The target is a DUF3168 domain-containing protein from Microbacterium. The site on it combines strands bearing mostly nonpolar side chains with neighbouring loops and a few polar residues from helices.

Target sequence: MSSSRERLAALIEPMLPEAWRGRIEKYTVRNIGTLSQPAVFIDYTTMSHEQMPAGALIDGHEIALVSHLTDYAKAEDDLDPTARTLVRGLDTSVEVAWSRAEKRGVGDYLAWIITVQLISTEEQE

Starting design, an 87-residue minibinder: SPVVFYFEDADEAAEKVKEIIEYAAERRRSVVAVVAPGKVEIHVGPELDEPEEVFELPVPDRDKAYIGAVVGLAAKKQGLPQEVVDA

A model of the two together, with the target as the first chain:
């Protein structure tokens, strides 16, 4: 049985450019350190039963797309198309919804933070 | 009388849900998912309490909560008034 963070990681991997698939972290990372490549961080943030049938939940996550490039113009050119492609990919999935994307600093790097909800059932959790 | 669809598995049912919700969205309708033994019904109408069409998706009981949740989420993504209820 895959956890919701593992399921989300698997779902988004094909929606990412190849360069972004090398480091997808499924658990909260307190200090991302120095990056040598683009990185994706998944944080499981909420659990909700709002408007769900018995046996189903909404699992809330944040996906951070973090560029390793320190030149902000280059980081934005790397990030913005990647984020746009990801949210369009999420729109095609029946089990997930995104609600918000925010550009933010993460450590010394520029990032897009995307809020995502994933359906889960008791048999999957 | 309901429009009944048939599937091999829950993934096919989920894809049909996407089609039904797109149909409802084009007509700016409300959507109610009724999760019942052995099926999920999708009620499409001008208001949550005024169904005009019913689409029936037979699914095993182990999958009905998932399919019902898929209906609710799909309608929400389209900005439609929506509700999910257990029968």

In the starting model, the binder's second helix lay across target V94, V96, A97 and I119, while its fourth strand ran beside the target loop from Q51 to G55. All structures and binding effects here came from computational prediction, and none was measured. Each variant was made by mutating the baseline, meaning the best binder design up to that point.

## Variant 1: Q82D

Binder Q82, in the fourth strand, formed a hydrogen bond with target Q51. When introduced into the binder, Q82D was predicted to impair binding severely. No reliable bound arrangement emerged. Aspartate is shorter than glutamine and its side chain cannot donate a hydrogen bond, so it may have been unable to engage Q51.

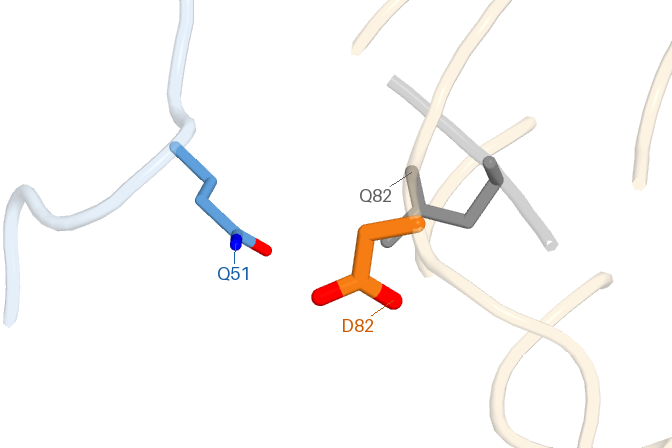
Q82D beside target Q51, with the old side chain in gray, the new one in orange and the target in blue. Only one of the repeated predictions is pictured each time, with dashes for its possible hydrogen bonds; the text counts only contacts that most of the models share.

## Variant 2: R62H/K77E/V84L

Binder R62 had no consistent partner, V84 rested on target P53, and K77 touched target A97 and hydrogen-bonded to the backbone of S93 and V96. The modelled effect of R62H/K77E/V84L was binding comparable to the baseline, which was kept.

E77 still touched A97 but lost the hydrogen bonds and sat near the like charge of target D91. L84 spread over target Q51, M52 and P53 and bonded to Q51 through its backbone, while H62 grazed target E123. The binder's first helix also gained contacts with target D91 and V94. Gains and losses may have cancelled.

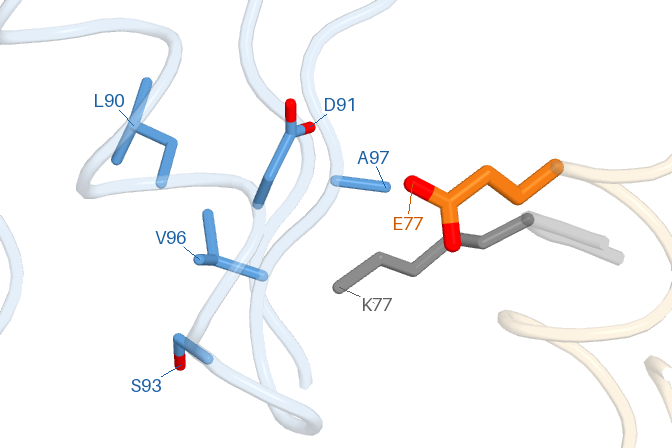
K77E with target D91, S93, V96 and A97.

## Variant 3: A65V/Y66L/V70W

On the binder's second helix, A65 met target G55, Y66 lay against target I119 and T121, and V70 touched target V94 and I119. The computed verdict on A65V/Y66L/V70W was weaker binding. The binder's placement became uncertain. Added bulk or the loss of the tyrosine ring could have spoiled the fit, but these were not tested apart.

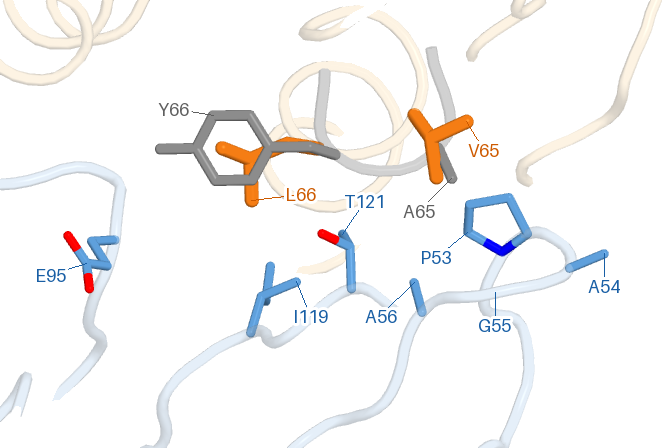
A65V and Y66L with target G55, I119 and T121.

## Variant 4: Y66I/G68N/L73F

Binder Y66 contacted target I119 and T121, G68 skimmed target P53, and L73 sat among target E95, V96, A97 and I119. Together, Y66I/G68N/L73F were predicted to weaken binding greatly. The model gave no dependable complex. Larger side chains at 68 and 73 may have held the helix off the target.

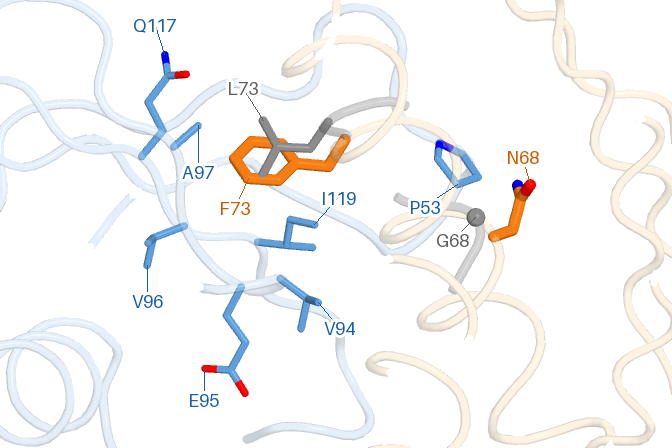
L73F and G68N with target P53, V96, A97 and I119.

## Variant 5: A69V

Binder A69, in the second helix, was tucked against target M52 and I119. With A69V, predicted target engagement fell far below the baseline. No convincing binding mode remained. Valine adds just two methyl groups, which suggests there was little spare room, although its lower helix propensity could also have mattered.

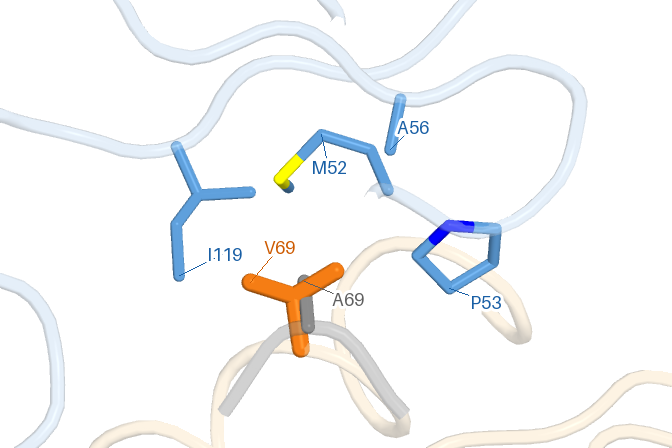
A69V with target M52, P53, A56 and I119.

## Variant 6: A65G/L73M/K77L

Binder A65 touched target G55, L73 covered the patch around target V96 and I119, and K77 bonded to the target backbone at S93 and V96. For A65G/L73M/K77L, the computed call was much poorer binding. The complex could not be modelled with confidence. A leucine side chain cannot make lysine's hydrogen bonds and glycine tends to loosen helices, but no single cause was isolated.

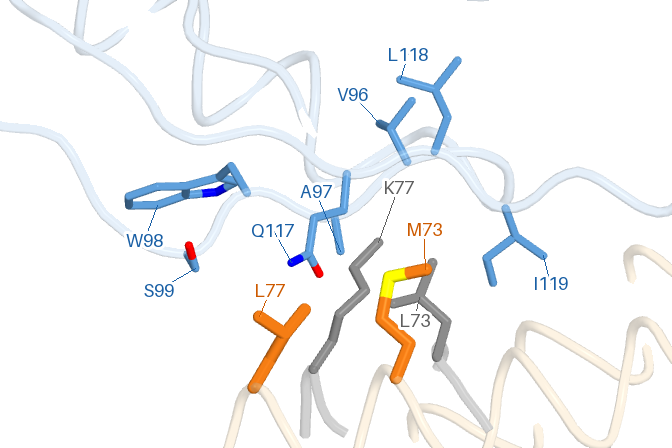
L73M and K77L with target V96, A97, Q117 and I119.

## Variant 7: V70K/L73Y/K76R

Binder V70 and L73 flanked target I119, and K76 made only glancing contact with target Q117. Introducing V70K/L73Y/K76R was predicted to impair binding. The binder had no well-defined position. A charge and a hydroxyl group would probably be costly to bury against this largely nonpolar surface.

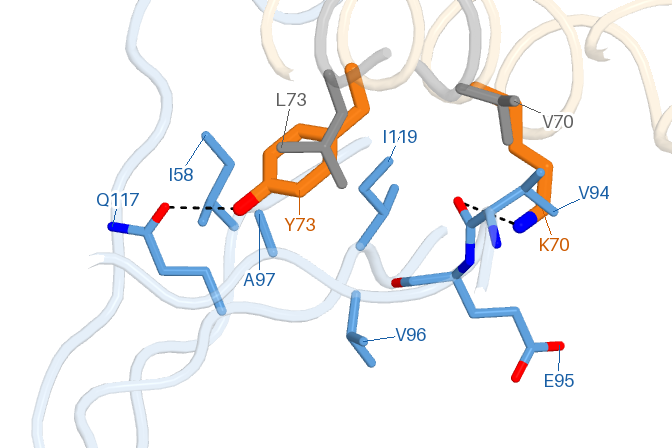
L73Y and V70K with target V94, V96, A97 and I119.

## Variant 8: R62I/A65S/D86N

Binder R62 lacked a stable contact and A65 met target G55. In the fourth strand, D86 leaned on target P53 and hydrogen-bonded to the backbone of A54. The expected effect of R62I/A65S/D86N was a large loss of binding relative to the baseline. No trustworthy interface was obtained. One possible contributor is that neutral asparagine accepts a backbone hydrogen bond less strongly than aspartate.

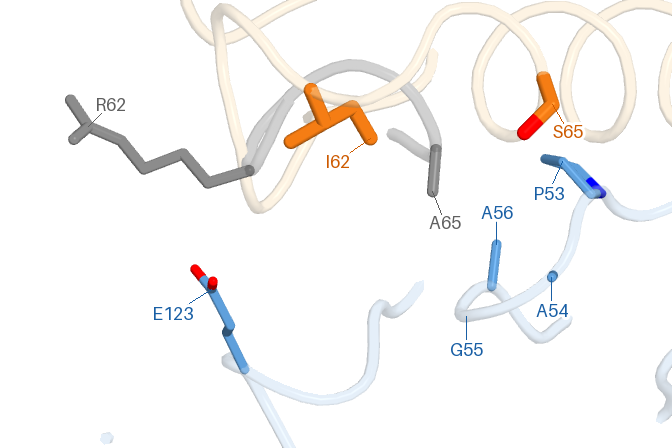
A65S and R62I, laid onto the baseline's pose, with target P53, G55 and E123.

## Variant 9: L73N

Binder L73 nestled against target E95, V96, A97 and I119. The verdict on L73N was far weaker predicted binding. Its contacts could not be assigned reliably. Asparagine is close to leucine in size but polar, so this patch likely needed a hydrophobic partner.

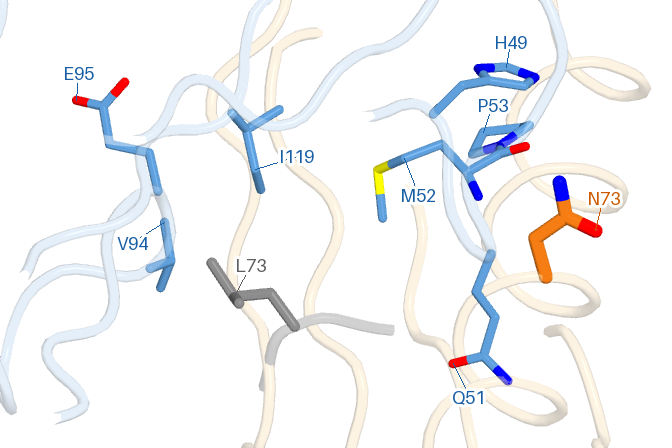
L73N, laid onto the baseline's pose, with target M52, V94, E95 and I119.

## Variant 10: P60L/A74E/Q82Y

Binder P60, in a loop, and A74, in the second helix, had no regular target contacts, while Q82 hydrogen-bonded to target Q51. When introduced together, P60L/A74E/Q82Y were predicted to improve binding greatly, and this variant became the baseline.

Y82 lay against Q51, retained a hydrogen bond to it and added another through its own backbone. E74 reached target V94, binder K76 gained a hydrogen bond to target Q117, and L60 made no lasting contact. Fuller engagement of Q51 is a plausible explanation, but the gain could not be credited to one mutation.

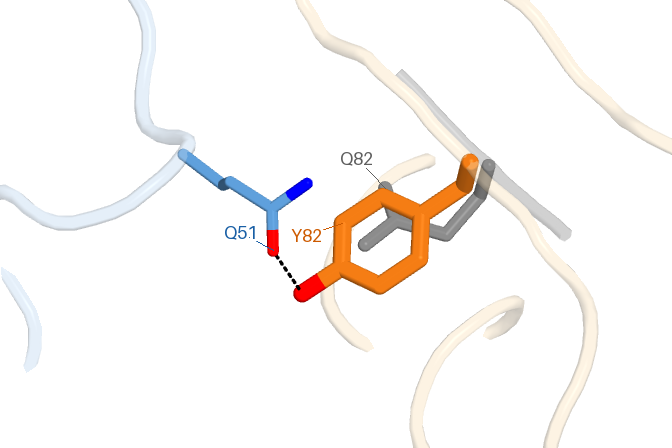
Q82Y with target Q51.

## Variant 11: D86E

Binder D86 touched target P53 and bonded to the backbone of A54. D86E left modelled engagement far below the new baseline. E86 kept both interactions, although binder A69 lost contact with target M52. The contacts do not readily explain so large a drop, but the longer side chain may have shifted the binder.

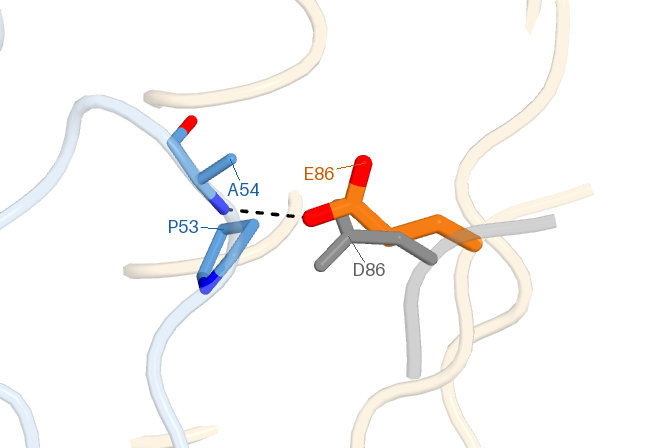
D86E with target P53 and A54.

## Variant 12: K77N

Binder K77 reached the backbone of target S93 and V96 and rested on A97. The computed call for K77N was worse binding. N77 kept only the A97 contact. Hydrogen bonds from binder K76 to target Q117 and from Y82 to target Q51 also disappeared, while the backbone of binder V84 gained one to Q51.

Asparagine was probably too short to replace lysine. Variant 2 lost the same lysine bonds with no clear predicted penalty, perhaps because its other mutations compensated.

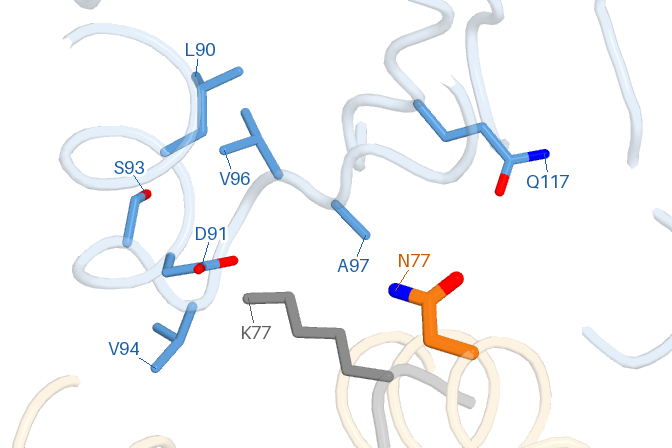
K77N with target S93, V96, A97 and Q117.

## Variant 13: E74F

Binder E74 lay against target V94. E74F was predicted to leave binding essentially unchanged, so the baseline kept glutamate. F74 also touched V94, and nearby contacts were reshuffled: for example, binder E15 met V94 while K18 and V70 left it, and binder L73 traded target E95 for I58. The negative charge at 74 therefore seemed dispensable.

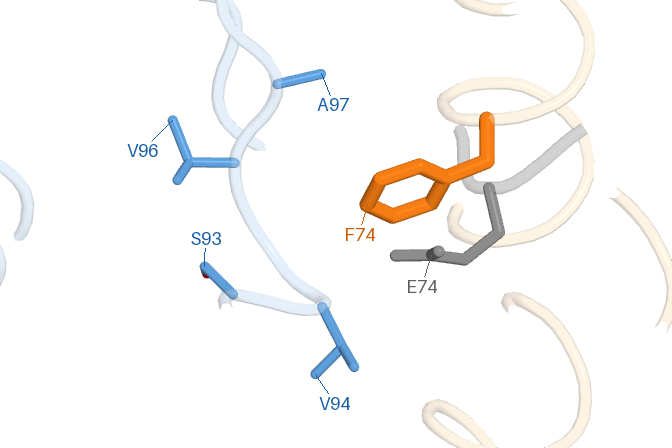
E74F with target S93, V94, V96 and A97.

## Variant 14: V35L/V71F/L73N

Binder V35, in the first strand, touched target P53, V71 had no persistent target partner, and L73 occupied the patch around target V96 and I119. The modelled effect of V35L/V71F/L73N was a steep fall in binding. No credible complex resulted. L73N alone had done similar damage in variant 9 and may have been sufficient here.

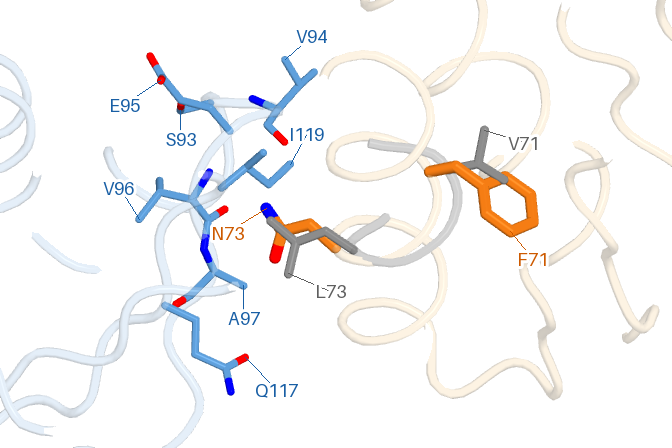
L73N and V71F, laid onto the baseline's pose, with target V94, V96, A97 and I119.

## Variant 15: K77I/Y82G/D86E

Binder K77 hydrogen-bonded to target S93 and V96, Y82 to target Q51, and D86 to target A54. For K77I/Y82G/D86E, the verdict was much worse predicted binding. The binder could not be placed reliably. D86E had been harmful alone, and removing the lysine amine and the tyrosine ring probably added to the cost.

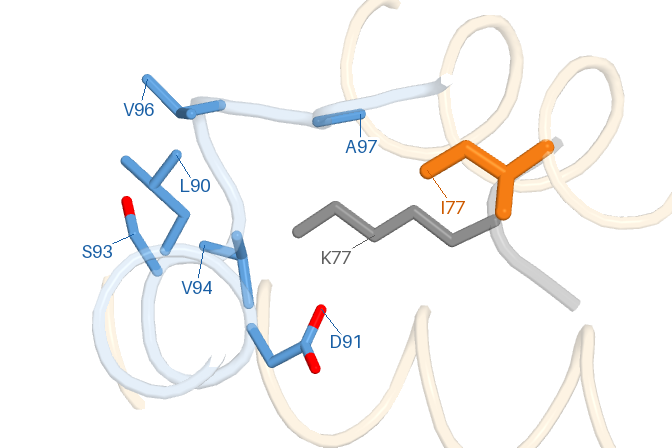
K77I with target D91, S93, V96 and A97.

## Variant 16: G68D/E74N/D86N

Binder G68 brushed target P53, E74 touched target V94, and D86 engaged target P53 and A54. Introducing G68D/E74N/D86N was predicted to impair binding sharply. The bound geometry was left unresolved. Position 74 had tolerated a very different residue, so crowding at 68 or the lost charge at 86 seemed likelier causes, though neither was isolated.

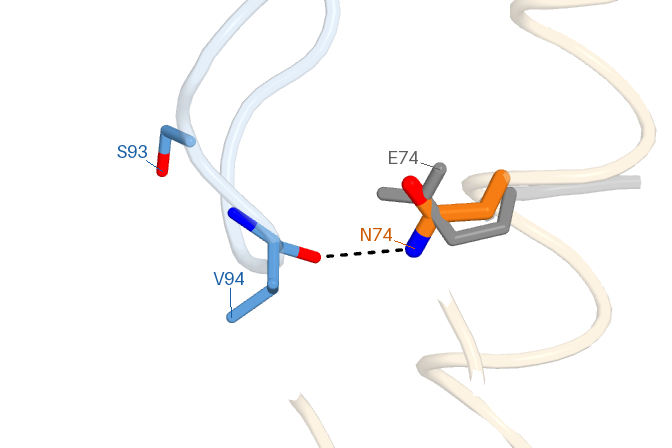
E74N with target S93 and V94.

## Variant 17: K76Q

Binder K76, in the second helix, hydrogen-bonded to target Q117. With K76Q, predicted engagement improved over the baseline, and the mutation was carried forward. Q76 kept the bond to Q117, while hydrogen bonding to target Q51 passed from binder Y82 to the backbone of V84. Glutamine can both donate and accept hydrogen bonds and is cheaper to desolvate than lysine, which may have suited the neutral Q117.

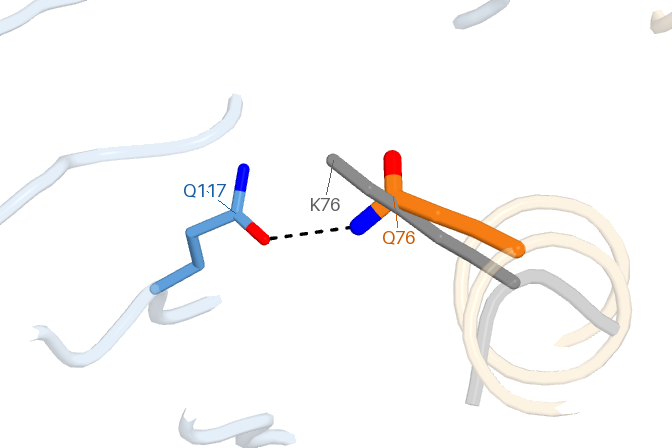
K76Q with target Q117.

## The resulting design

The best design overall was variant 17, which carried P60L/A74E/K76Q/Q82Y. It was predicted to bind far better than the start, and its interface was modelled with confidence.

Final sequence: SPVVFYFEDADEAAEKVKEIIEYAAERRRSVVAVVAPGKVEIHVGPELDEPEEVFELPVLDRDKAYIGAVVGLEAQKQGLPYEVVDA

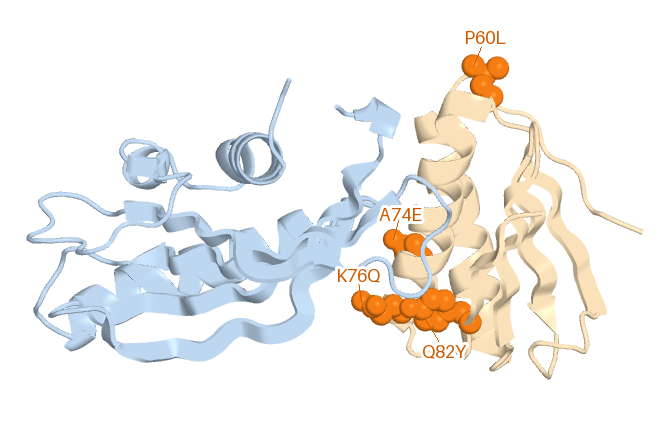
The final complex, with the target in pale blue, the binder in pale orange and side chains that differ from the start as orange spheres.

## What the target wants from a binder

The predictions favored a close-fitting, nonpolar helix face over target M52, V94, V96, A97 and I119. Single mutations supported a small residue at binder position 69 and a hydrophobic one at 73, where no variant replacing leucine held up. Binder Y66 and V70 completed this face, although they were only changed in combinations. Further along the helix, the models preferred glutamine at 76 opposite target Q117 and a long hydrogen-bond donor, lysine, at 77 for the target backbone at S93 and V96. Position 74 accepted either glutamate or phenylalanine.

Beside target Q51 to A54, the favored binder strand had tyrosine at 82, which arrived with two other mutations, a nonpolar residue at 84, and aspartate at 86. The predictions argued against added bulk at 69, a polar residue at 73, asparagine at 77, aspartate at 82, and even the conservative lengthening of 86 to glutamate.